# Swapping side chains in a minibinder for a DUF1353 protein

The target is a DUF1353 domain-containing protein.

Target sequence: MGKFNGKISAEFTPPKTWELERVLSFQTDDLTADEIKCLKIIGANIVETGRITCKKGMKTDLASVPRIVWNIIAPWDVARAAVIHDHLYATLRNYYNKIVRKMHHGRKSEYKLIWEKARALSDKVFLLGMDASEPSISGWKKKSAYYSVRIFGRWPASSKE

Starting binder sequence: QPFDFDLDDDDAISEIRNLLIAGKPQEAFSVLMAVFLRRIRAGADPDEEFRKFRRIAERILAQ

The two are predicted to dock like this:
């Protein structure tokens, strides 16, 4: 079962930037120790108990969630899960650019495999966060959004910018 | 079996199939989602439509 530490508080700067005014964390018991380790390898701010933390001052544009999702779910119903997901994708992007892109071809596939596993786990966390959202999100909406990040997520998880 | 989709829309099935054959799974998924959402807006039962959607989405994801 997953739980957020509280309501989100963020300042919006047009056209698309949010900045957290206080910490946001998500606790889940549905990740194994090996899964948590995989997320730690890519640089996620996660502890052994399964708590993922976005620090005060974190900036996000929610770009890790494809635009098509916003036709399904109101942003305010999924905001906390989306912010956690965007943090994880920022760490995936950093890992990809600093480790995967710089690795020689003989080792590149090994590190890309870690990145792909961590991306799948990040998308699992998105679904777990939607399960914990208030008000509750209907099953077909959560699962449709989940498939969207699975299918579209490689670009935002690996872009240079 | 291979891309045999249960969508009540032969044009959409053909477009999704052609996009998958062309190696464009993201575009195929966009077509699938557009059909799915259009039907829900038109009054279809979301749970029944999602079962059809999920089967196709899983095939797209496997690409």
């Amino acid at each position: 079962m997953g739980k957020f530490n509280g309501k989100i508080s963020a300042e919006f700067t047009p056209p698309k930037t949010w900045e957290l005014e206080r910490v946001l964390s998500f606790q889940t018991d549905d990740l194994t120790a090996d899964e948590i380790k995989c997320l730690k390898i890519i640089g996620a701010n996660i502890v052994e108990t399964g708590r993922i933390t976005c620090k005060k001052g974190m900036k996000t544009d929610l770009a890790s969630v494809p635009r098509i999702v916003w036709n399904i779910i109101a942003p305010w119903d999924v905001a906390r899960a989306a912010v956690i997901h965007d943090h994880l994708y920022a760490t995936l992007r950093n890992y990809y650019n600093k480790i995967v892109r710089k690795m020689h071809h003989g080792r590149k596939s090994e590190y890309k495999l870690i990145w792909e596993k961590a991306r799948a786990l990040s998308d699992k966390v998105f679904l777990l966060g939607m399960d914990a959202s208030e008000p509750s999100i209907s099953g077909w909406k959560k699962k449709s959004a989940y498939y969207s990040v699975r299918i579209f997520g490689r670009w935002p998880a690996s872009s240079k910018e | 079996q291979p891309f045999d989709f249960d969508l009540d829309d032969d044009d959409a099935i053909s477009e999704i199939r052609n996009l998958l054959i062309a190696g464009k799974p993201q575009e195929a998924f966009s077509v699938l989602m557009a059909v799915f959402l259009r039907r829900i807006r038109a009054g279809a039962d979301p749970d029944e439509e999602f079962r059809k959607f999920r089967r196709i989405a899983e095939r797209i994801l496997a690409q």

All structures and binding changes described here are computed predictions, not experimental observations.

## Candidate 1

Q: True or false: relative to the starting binder, the first parent, p.Phe50Ala + p.Leu61Phe would favor binding.

A: False; it is predicted to disfavor binding. In binder helix 3, Phe50 rests against target Trp140 and Lys143, and Leu61 against target Tyr147, Arg150 and Ile151. With one side chain shrunk and the other enlarged, the candidate cannot be placed reliably, and neither swap can be blamed alone.

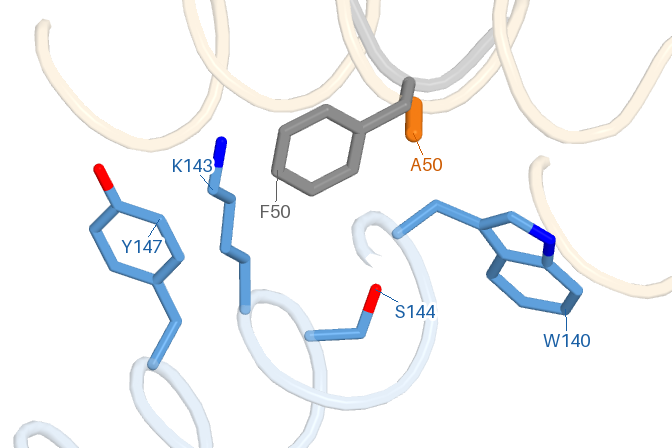
The p.Phe50Ala swap, overlaid on the parent's pose, with the old side chain gray, the new one orange, and target Trp140, Lys143, Ser144 and Tyr147 blue. These views use one predicted model apiece and draw its polar contacts as dashes; the text goes by what most predictions agree on, which may be fewer bonds.

## Candidate 2

Q: How does p.Phe29Trp + p.Ser30Ala compare with the parent in predicted affinity?

A: It falls far short. In binder helix 2, Phe29 nestles among target Tyr147, Ser148, Ile151 and Phe152, while Ser30 only grazes that Phe152. No dependable complex emerges. Tryptophan may be too bulky for the site, though its effect is not isolated.

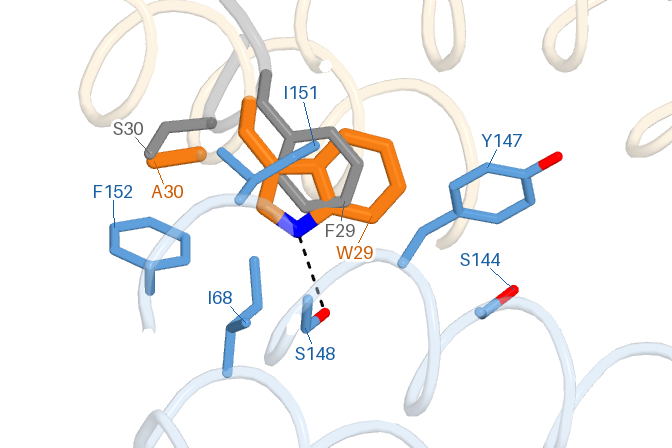
The swaps p.Phe29Trp + p.Ser30Ala beside target Tyr147, Ser148, Ile151 and Phe152.

## Candidate 3

Q: Does p.Phe50Ser disrupt the binder's association with the target?

A: Yes, predicted association is severely disrupted. Small, polar serine replaces the ring lying against target Trp140 and Lys143, and the binder's placement becomes uncertain. In this parent, apparently, nothing makes up for the lost nonpolar surface.

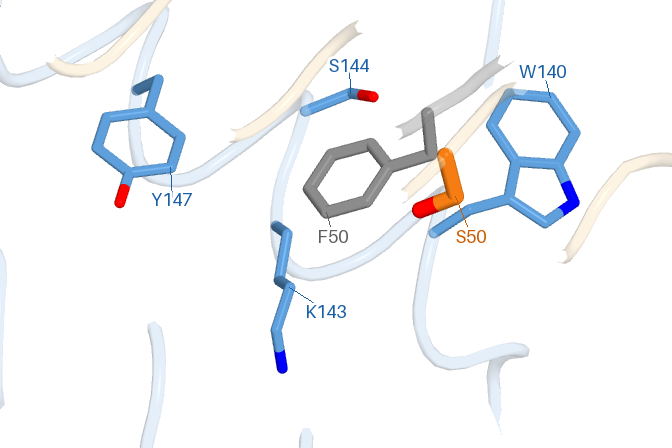
The p.Phe50Ser swap beside target Trp140, Lys143, Ser144 and Tyr147.

## Candidate 4

Q: Is predicted binding preserved, improved or reduced following p.Ile13Asp?

A: Improved, and this candidate becomes the parent. Position 13 lies in binder helix 1, where neither isoleucine nor the negatively charged aspartate consistently reaches the target. The contacts do not explain the gain.

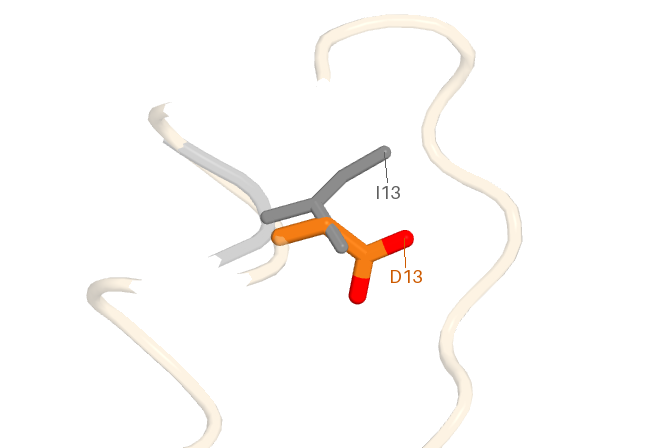
The p.Ile13Asp swap, with no target residue near enough to draw.

## Candidate 5

Q: Is binding expected to be better after p.Pro25Trp + p.Ile60Trp, or not?

A: It is expected to be far worse. Binder Pro25 in helix 2 brushes target Ile151, and binder Ile60 in helix 3 leans on the same residue. Two large indole rings may crowd this spot, but there is no trustworthy bound arrangement to confirm it.

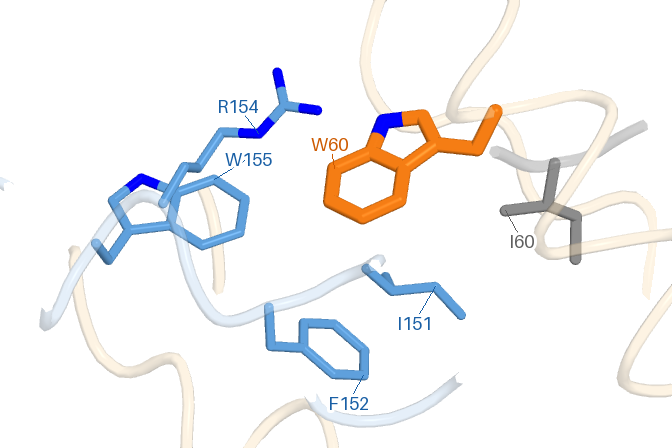
The p.Ile60Trp swap near target Ile151, Phe152, Arg154 and Trp155.

## Candidate 6

Q: True or false: relative to the parent, p.Phe36Leu + p.Phe53Pro would favor binding.

A: False; it is predicted to disfavor binding strongly. Binder Phe36 in helix 2 meets target Trp140, and binder Phe53 in helix 3 meets target Ser144 and Tyr147. The candidate finds no convincing fit. Proline lacks the backbone NH needed for helical hydrogen bonding and may distort helix 3, although the leucine could also contribute.

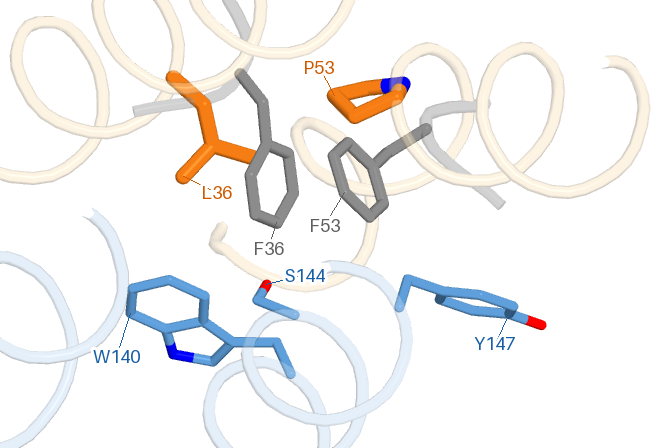
The swaps p.Phe36Leu + p.Phe53Pro with target Trp140, Ser144 and Tyr147.

## Candidate 7

Q: Does p.Gln26Gly + p.Phe29Met disrupt association with the target?

A: Yes, modelled association suffers greatly. Binder Gln26 in helix 2 touches target Phe152, part of the patch that holds binder Phe29. Glycine removes a side chain and tends to loosen helices, while methionine trades a flat ring for a flexible chain. Either could explain why the binder has no clear placement.

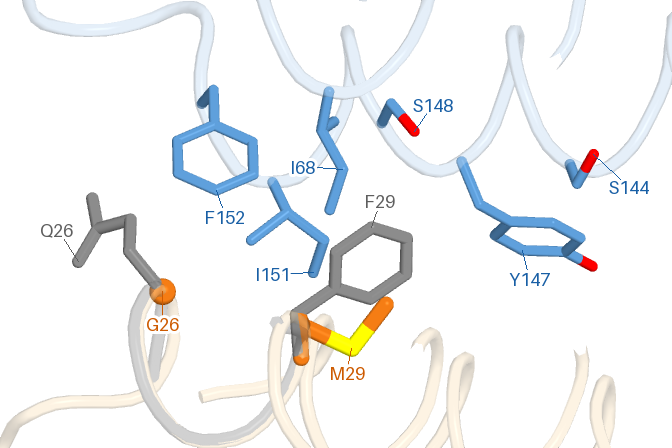
The swaps p.Gln26Gly + p.Phe29Met, overlaid on the parent's pose, near target Tyr147, Ser148, Ile151 and Phe152.

## Candidate 8

Q: Is predicted binding preserved, improved or reduced following p.Glu58Asp + p.Leu61Tyr?

A: Sharply reduced. In the parent's helix 3, Glu58 hydrogen-bonds to target Tyr147, and Leu61 lies against target Arg150 and Ile151. The candidate sits differently, with its Asp58 forming a salt bridge to target Arg154 and its Tyr61 touching that same arginine. The new salt bridge seemingly cannot repay the loss of the original fit.

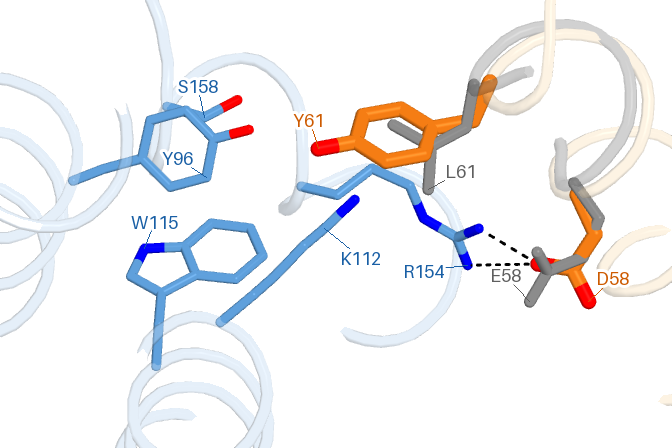
The swaps p.Glu58Asp + p.Leu61Tyr, with the parent overlaid on the candidate's pose, near target Tyr96, Lys112, Trp115 and Arg154.

## Candidate 9

Q: Is binding expected to be better after p.Arg54Ala + p.Ala57Glu, or not?

A: The prediction is far worse. Both positions in binder helix 3 contact target Tyr147, with the arginine also supplying a hydrogen bond. Alanine cannot make that bond, and glutamate may be too large or too charged for position 57. The new contacts cannot be assigned with confidence.

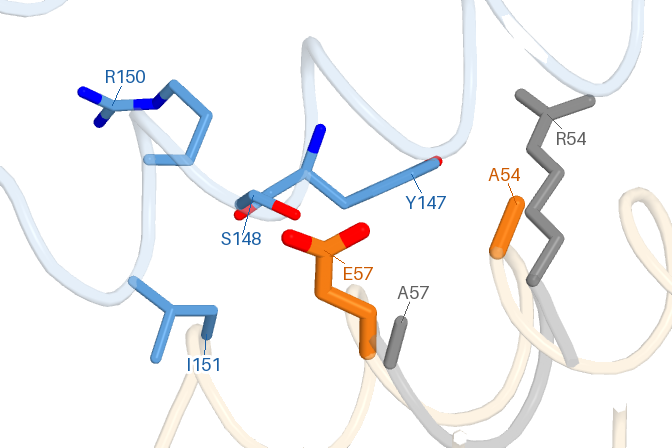
The swaps p.Arg54Ala + p.Ala57Glu, overlaid on the parent's pose, near target Tyr147, Arg150 and Ile151.

## Candidate 10

Q: True or false: relative to the parent, p.Pro25Met + p.Leu61Tyr would favor binding.

A: False; computed binding is much poorer. Binder Pro25 only skims target Ile151, whereas binder Leu61 sits against target Arg150 and Ile151. The bound arrangement is left unresolved. Sharing Tyr61 with candidate 8 casts suspicion on that swap, without isolating it.

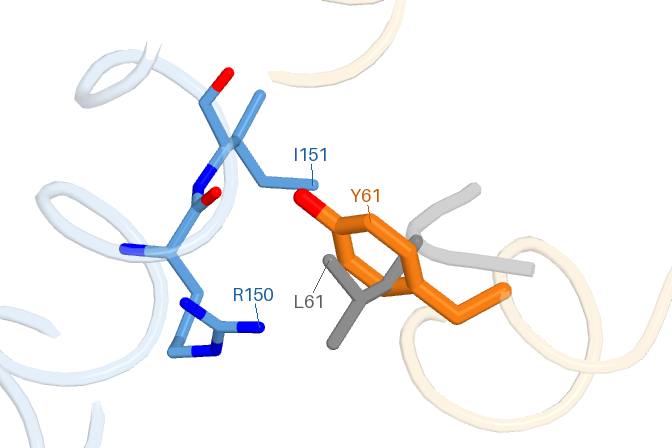
The p.Leu61Tyr swap, overlaid on the parent's pose, beside target Arg150 and Ile151.

## Candidate 11

Q: How does p.Gln26Arg + p.Arg54Gln compare with the parent in predicted affinity?

A: It matches the parent closely and is not carried forward. Binder Arg26 keeps the contact with target Phe152 and adds target Ile151. Binder Gln54, like the arginine before it, touches and hydrogen-bonds to target Tyr147. Both positions appear to accept another long polar side chain.

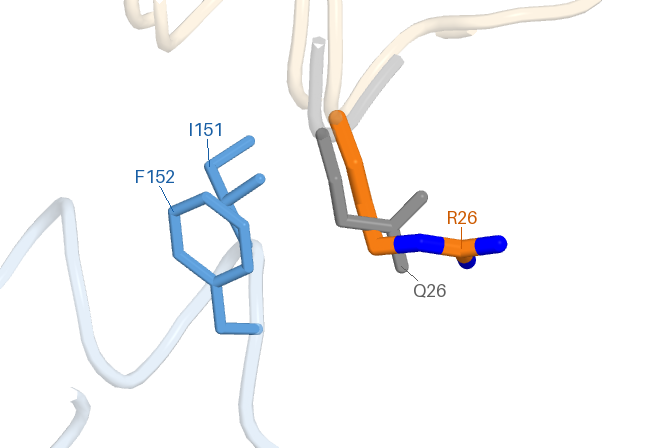
The p.Gln26Arg swap beside target Ile151 and Phe152.

## Candidate 12

Q: Does p.Ala12Val + p.Arg54Glu disrupt association with the target?

A: No, predicted association is promoted, and both swaps join Asp13 in the new parent. Position 12 in binder helix 1 has no lasting contact with the target before or after. Binder Glu54 retains the contact and hydrogen bond with target Tyr147. In the starting binder, Arg54 lies near the similarly positive target Lys143, so a negative charge plausibly suits this spot better. A contribution from the valine cannot be excluded.

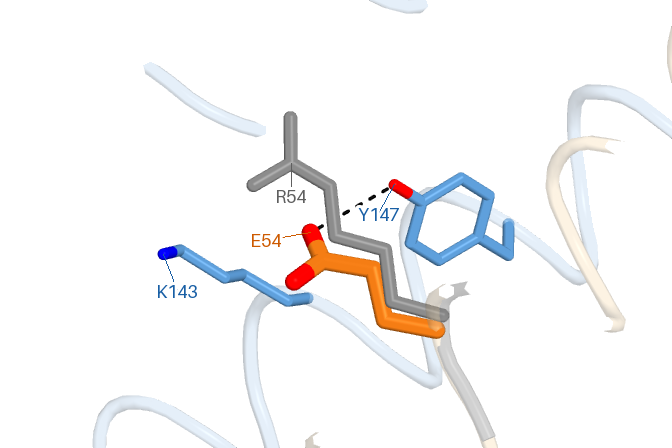
The p.Arg54Glu swap beside target Lys143 and Tyr147.

## Candidate 13

Q: Is predicted binding preserved, improved or reduced following p.Leu61Tyr alone?

A: Greatly reduced. The binder shifts, and its residue 61 leaves target Arg150 and Ile151 for target Arg154, as in candidate 8. Here the tyrosine is enough to cause the loss, probably because its long, rigid ring does not fit where leucine does.

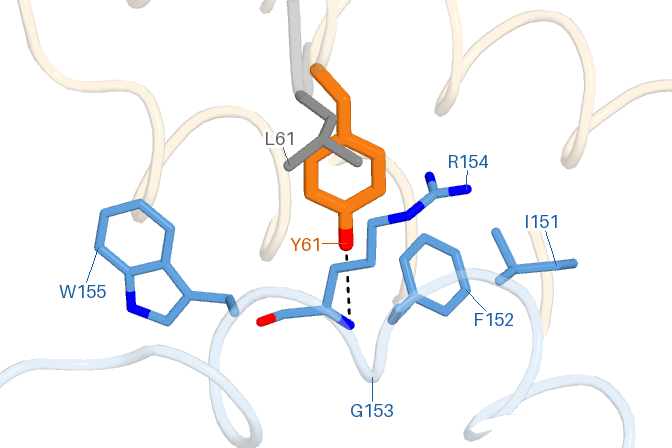
The p.Leu61Tyr swap, with the parent overlaid on the candidate's pose, near target Ile151, Phe152, Arg154 and Trp155.

## Candidate 14

Q: Is binding expected to be better after p.Met33Arg + p.Phe53Gln, or not?

A: It is expected to be much worse. Binder Met33 in helix 2 covers target Ile68 and Ile72, while binder Phe53 covers target Ser144. No reliable complex results. Placing a charge against isoleucines is likely costly, as may be exchanging a ring for a polar amide.

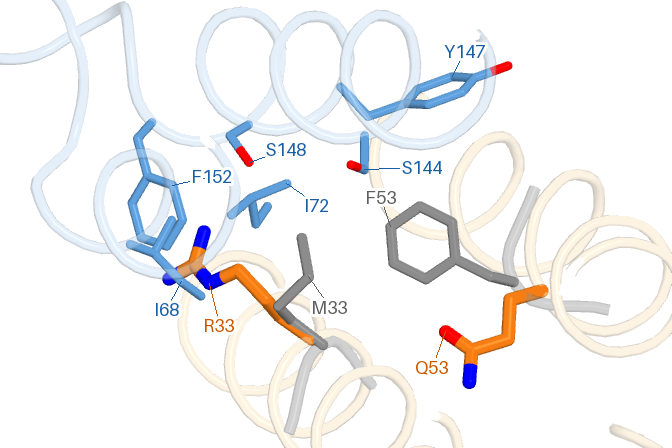
The swaps p.Met33Arg + p.Phe53Gln, overlaid on the parent's pose, near target Ile68, Ile72 and Ser144.

## Candidate 15

Q: True or false: relative to the parent, p.Phe36Asp + p.Phe53Leu would favor binding.

A: False; modelled binding drops steeply. Binder Asp36 loses the contact that phenylalanine makes with target Trp140. Binder Leu53 still reaches target Ser144, but binder Phe50 no longer does. Aspartate may be too short and too charged to lie against the indole, though the leucine may share the blame.

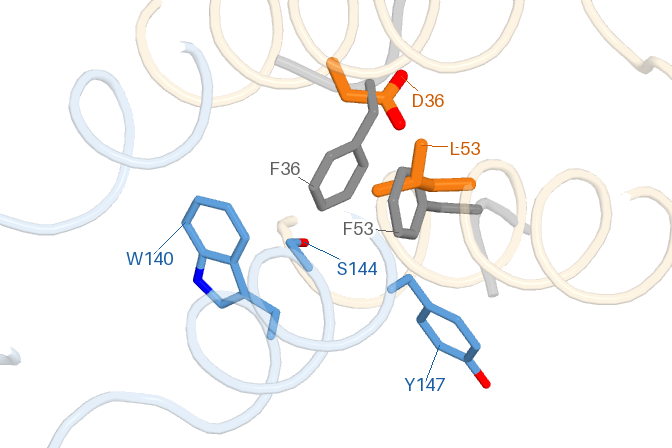
The swaps p.Phe36Asp + p.Phe53Leu with target Trp140, Ser144 and Tyr147.

## Candidate 16

Q: How does p.Ala57Arg + p.Leu61Val compare with the parent in predicted affinity?

A: It falls far below the parent. Binder Ala57 sits against target Tyr147, where arginine may lack room. Valine is shorter than leucine and less suited to helices, so it may not reach target Arg150 and Ile151. The candidate's placement is too uncertain to test either idea.

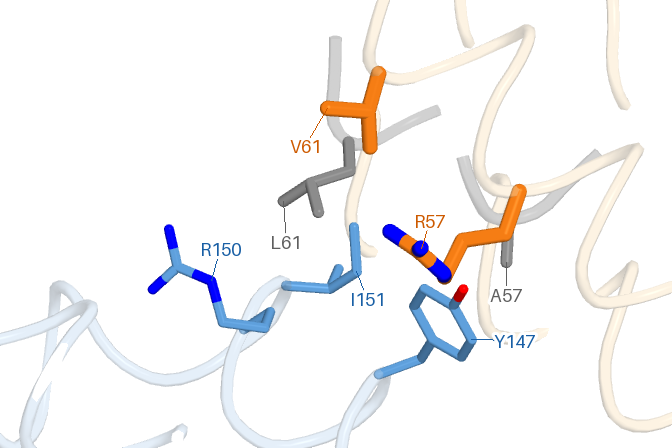
The swaps p.Ala57Arg + p.Leu61Val, overlaid on the parent's pose, near target Tyr147, Arg150 and Ile151.

## Candidate 17

Q: Does p.Phe36Gln + p.Phe50Ser disrupt association with the target?

A: No, predicted association is strongly promoted, and this candidate becomes the parent. Both new side chains keep contact with target Trp140, and binder Gln36 adds a hydrogen bond to target Ser144. Binder position 50 gives up target Lys143 and Ser144, while binder Glu54 now reaches that lysine. Binder Met33 loses target Ile72.

The same serine does badly alone in candidate 3. Perhaps it leaves room that Gln36 and Glu54 can now use for polar contacts. Because the parent has also changed and glutamine is not tested alone, the credit goes to the pair in this setting.

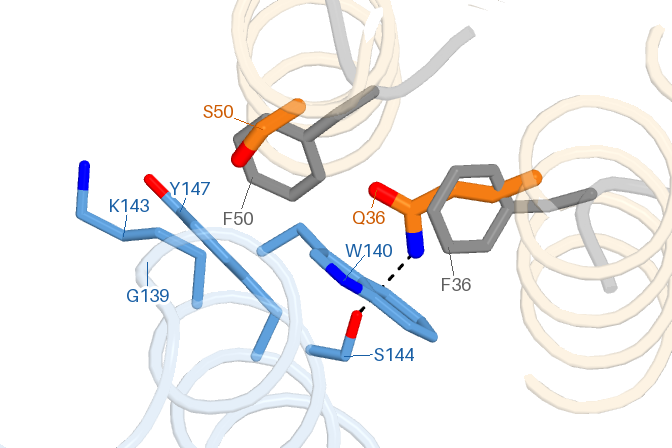
The swaps p.Phe36Gln + p.Phe50Ser with target Trp140, Lys143, Ser144 and Tyr147.

## Candidate 18

Q: Is predicted binding preserved, improved or reduced following p.Met33Arg + p.Glu58Asp?

A: Heavily reduced. Binder Arg33 keeps target Ile68 but loses target Ser144, while binder Asp58 still hydrogen-bonds to target Tyr147. Elsewhere, the hydrogen bonds from binder Gln36 to target Ser144 and from binder Glu54 to target Tyr147 disappear. A charge beside isoleucine, a shorter acid, or both may nudge the interface out of alignment.

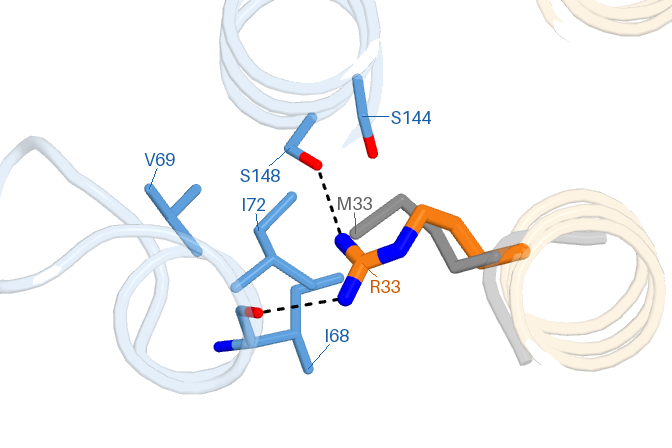
The p.Met33Arg swap near target Ile68, Val69, Ile72 and Ser144.

## Candidate 19

Q: Is binding expected to be better after p.Phe29Leu + p.Leu61Ile, or not?

A: It is expected to be worse, so the parent stays. Binder Ile61 keeps leucine's partners, but binder Leu29 misses target Tyr147 while retaining target Ser148, Ile151 and Phe152. Binder Gln26, Met33 and Leu37 also lose target Ile151, Ser144 and Trp140, respectively. The missing ring is a plausible cause, though it is not isolated.

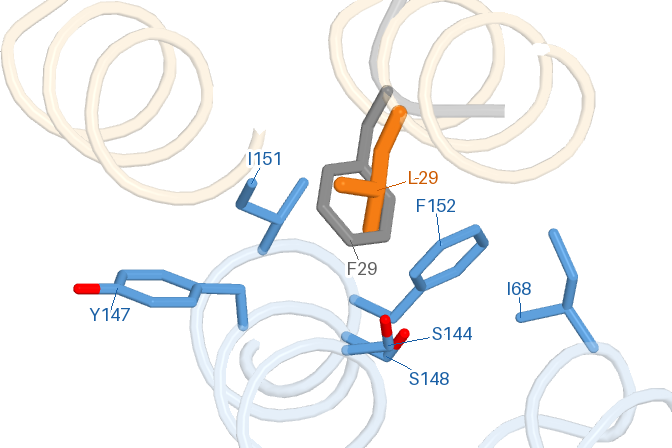
The p.Phe29Leu swap beside target Tyr147, Ser148, Ile151 and Phe152.

## What this target wants from a binder

The best design is candidate 17, which carries p.Ala12Val + p.Ile13Asp + p.Phe36Gln + p.Phe50Ser + p.Arg54Glu. Its interface is modelled with confidence, and its predicted binding is far better than the starting binder's.

Final binder sequence: QPFDFDLDDDDVDSEIRNLLIAGKPQEAFSVLMAVQLRRIRAGADPDEESRKFERIAERILAQ

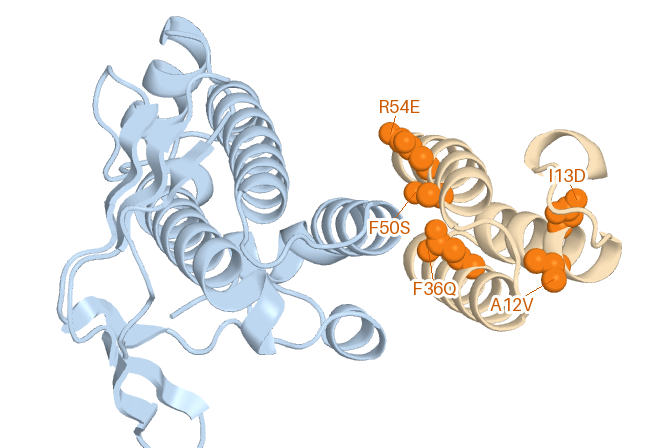
The final complex, with the target pale blue, the binder pale orange, and side chains that differ from the start as orange spheres.

The predictions favor a largely nonpolar face on binder helices 2 and 3, set against a helical surface of the target. That means phenylalanine at 29 for target Tyr147, Ser148, Ile151 and Phe152, methionine at 33 for target Ile68, and phenylalanine at 53 for target Ser144 and Tyr147. Small Ala57 and aliphatic Ile60 and Leu61 of the binder cover the region of target Tyr147 and Ile151. Binder Leu37, Ile40 and Pro46 surround target Trp140, but are untested.

They also favor well-placed polar groups. Binder Gln36, paired with a small Ser50, hydrogen-bonds to target Ser144. Binder Glu54 forms a salt bridge with target Lys143 and joins binder Glu58 in hydrogen-bonding to target Tyr147. A long polar side chain appears to suit binder position 26, and Asp13 helps for reasons the contacts do not reveal.

The predictions argue against tyrosine at binder position 61, and against serine at 50 as a lone change to the starting binder. With less certainty, since these swaps come in pairs, they also disfavor replacing Phe29 or Phe53, arginine at 33, aspartate at 36 or 58, and bulky side chains at 25, 57 or 60.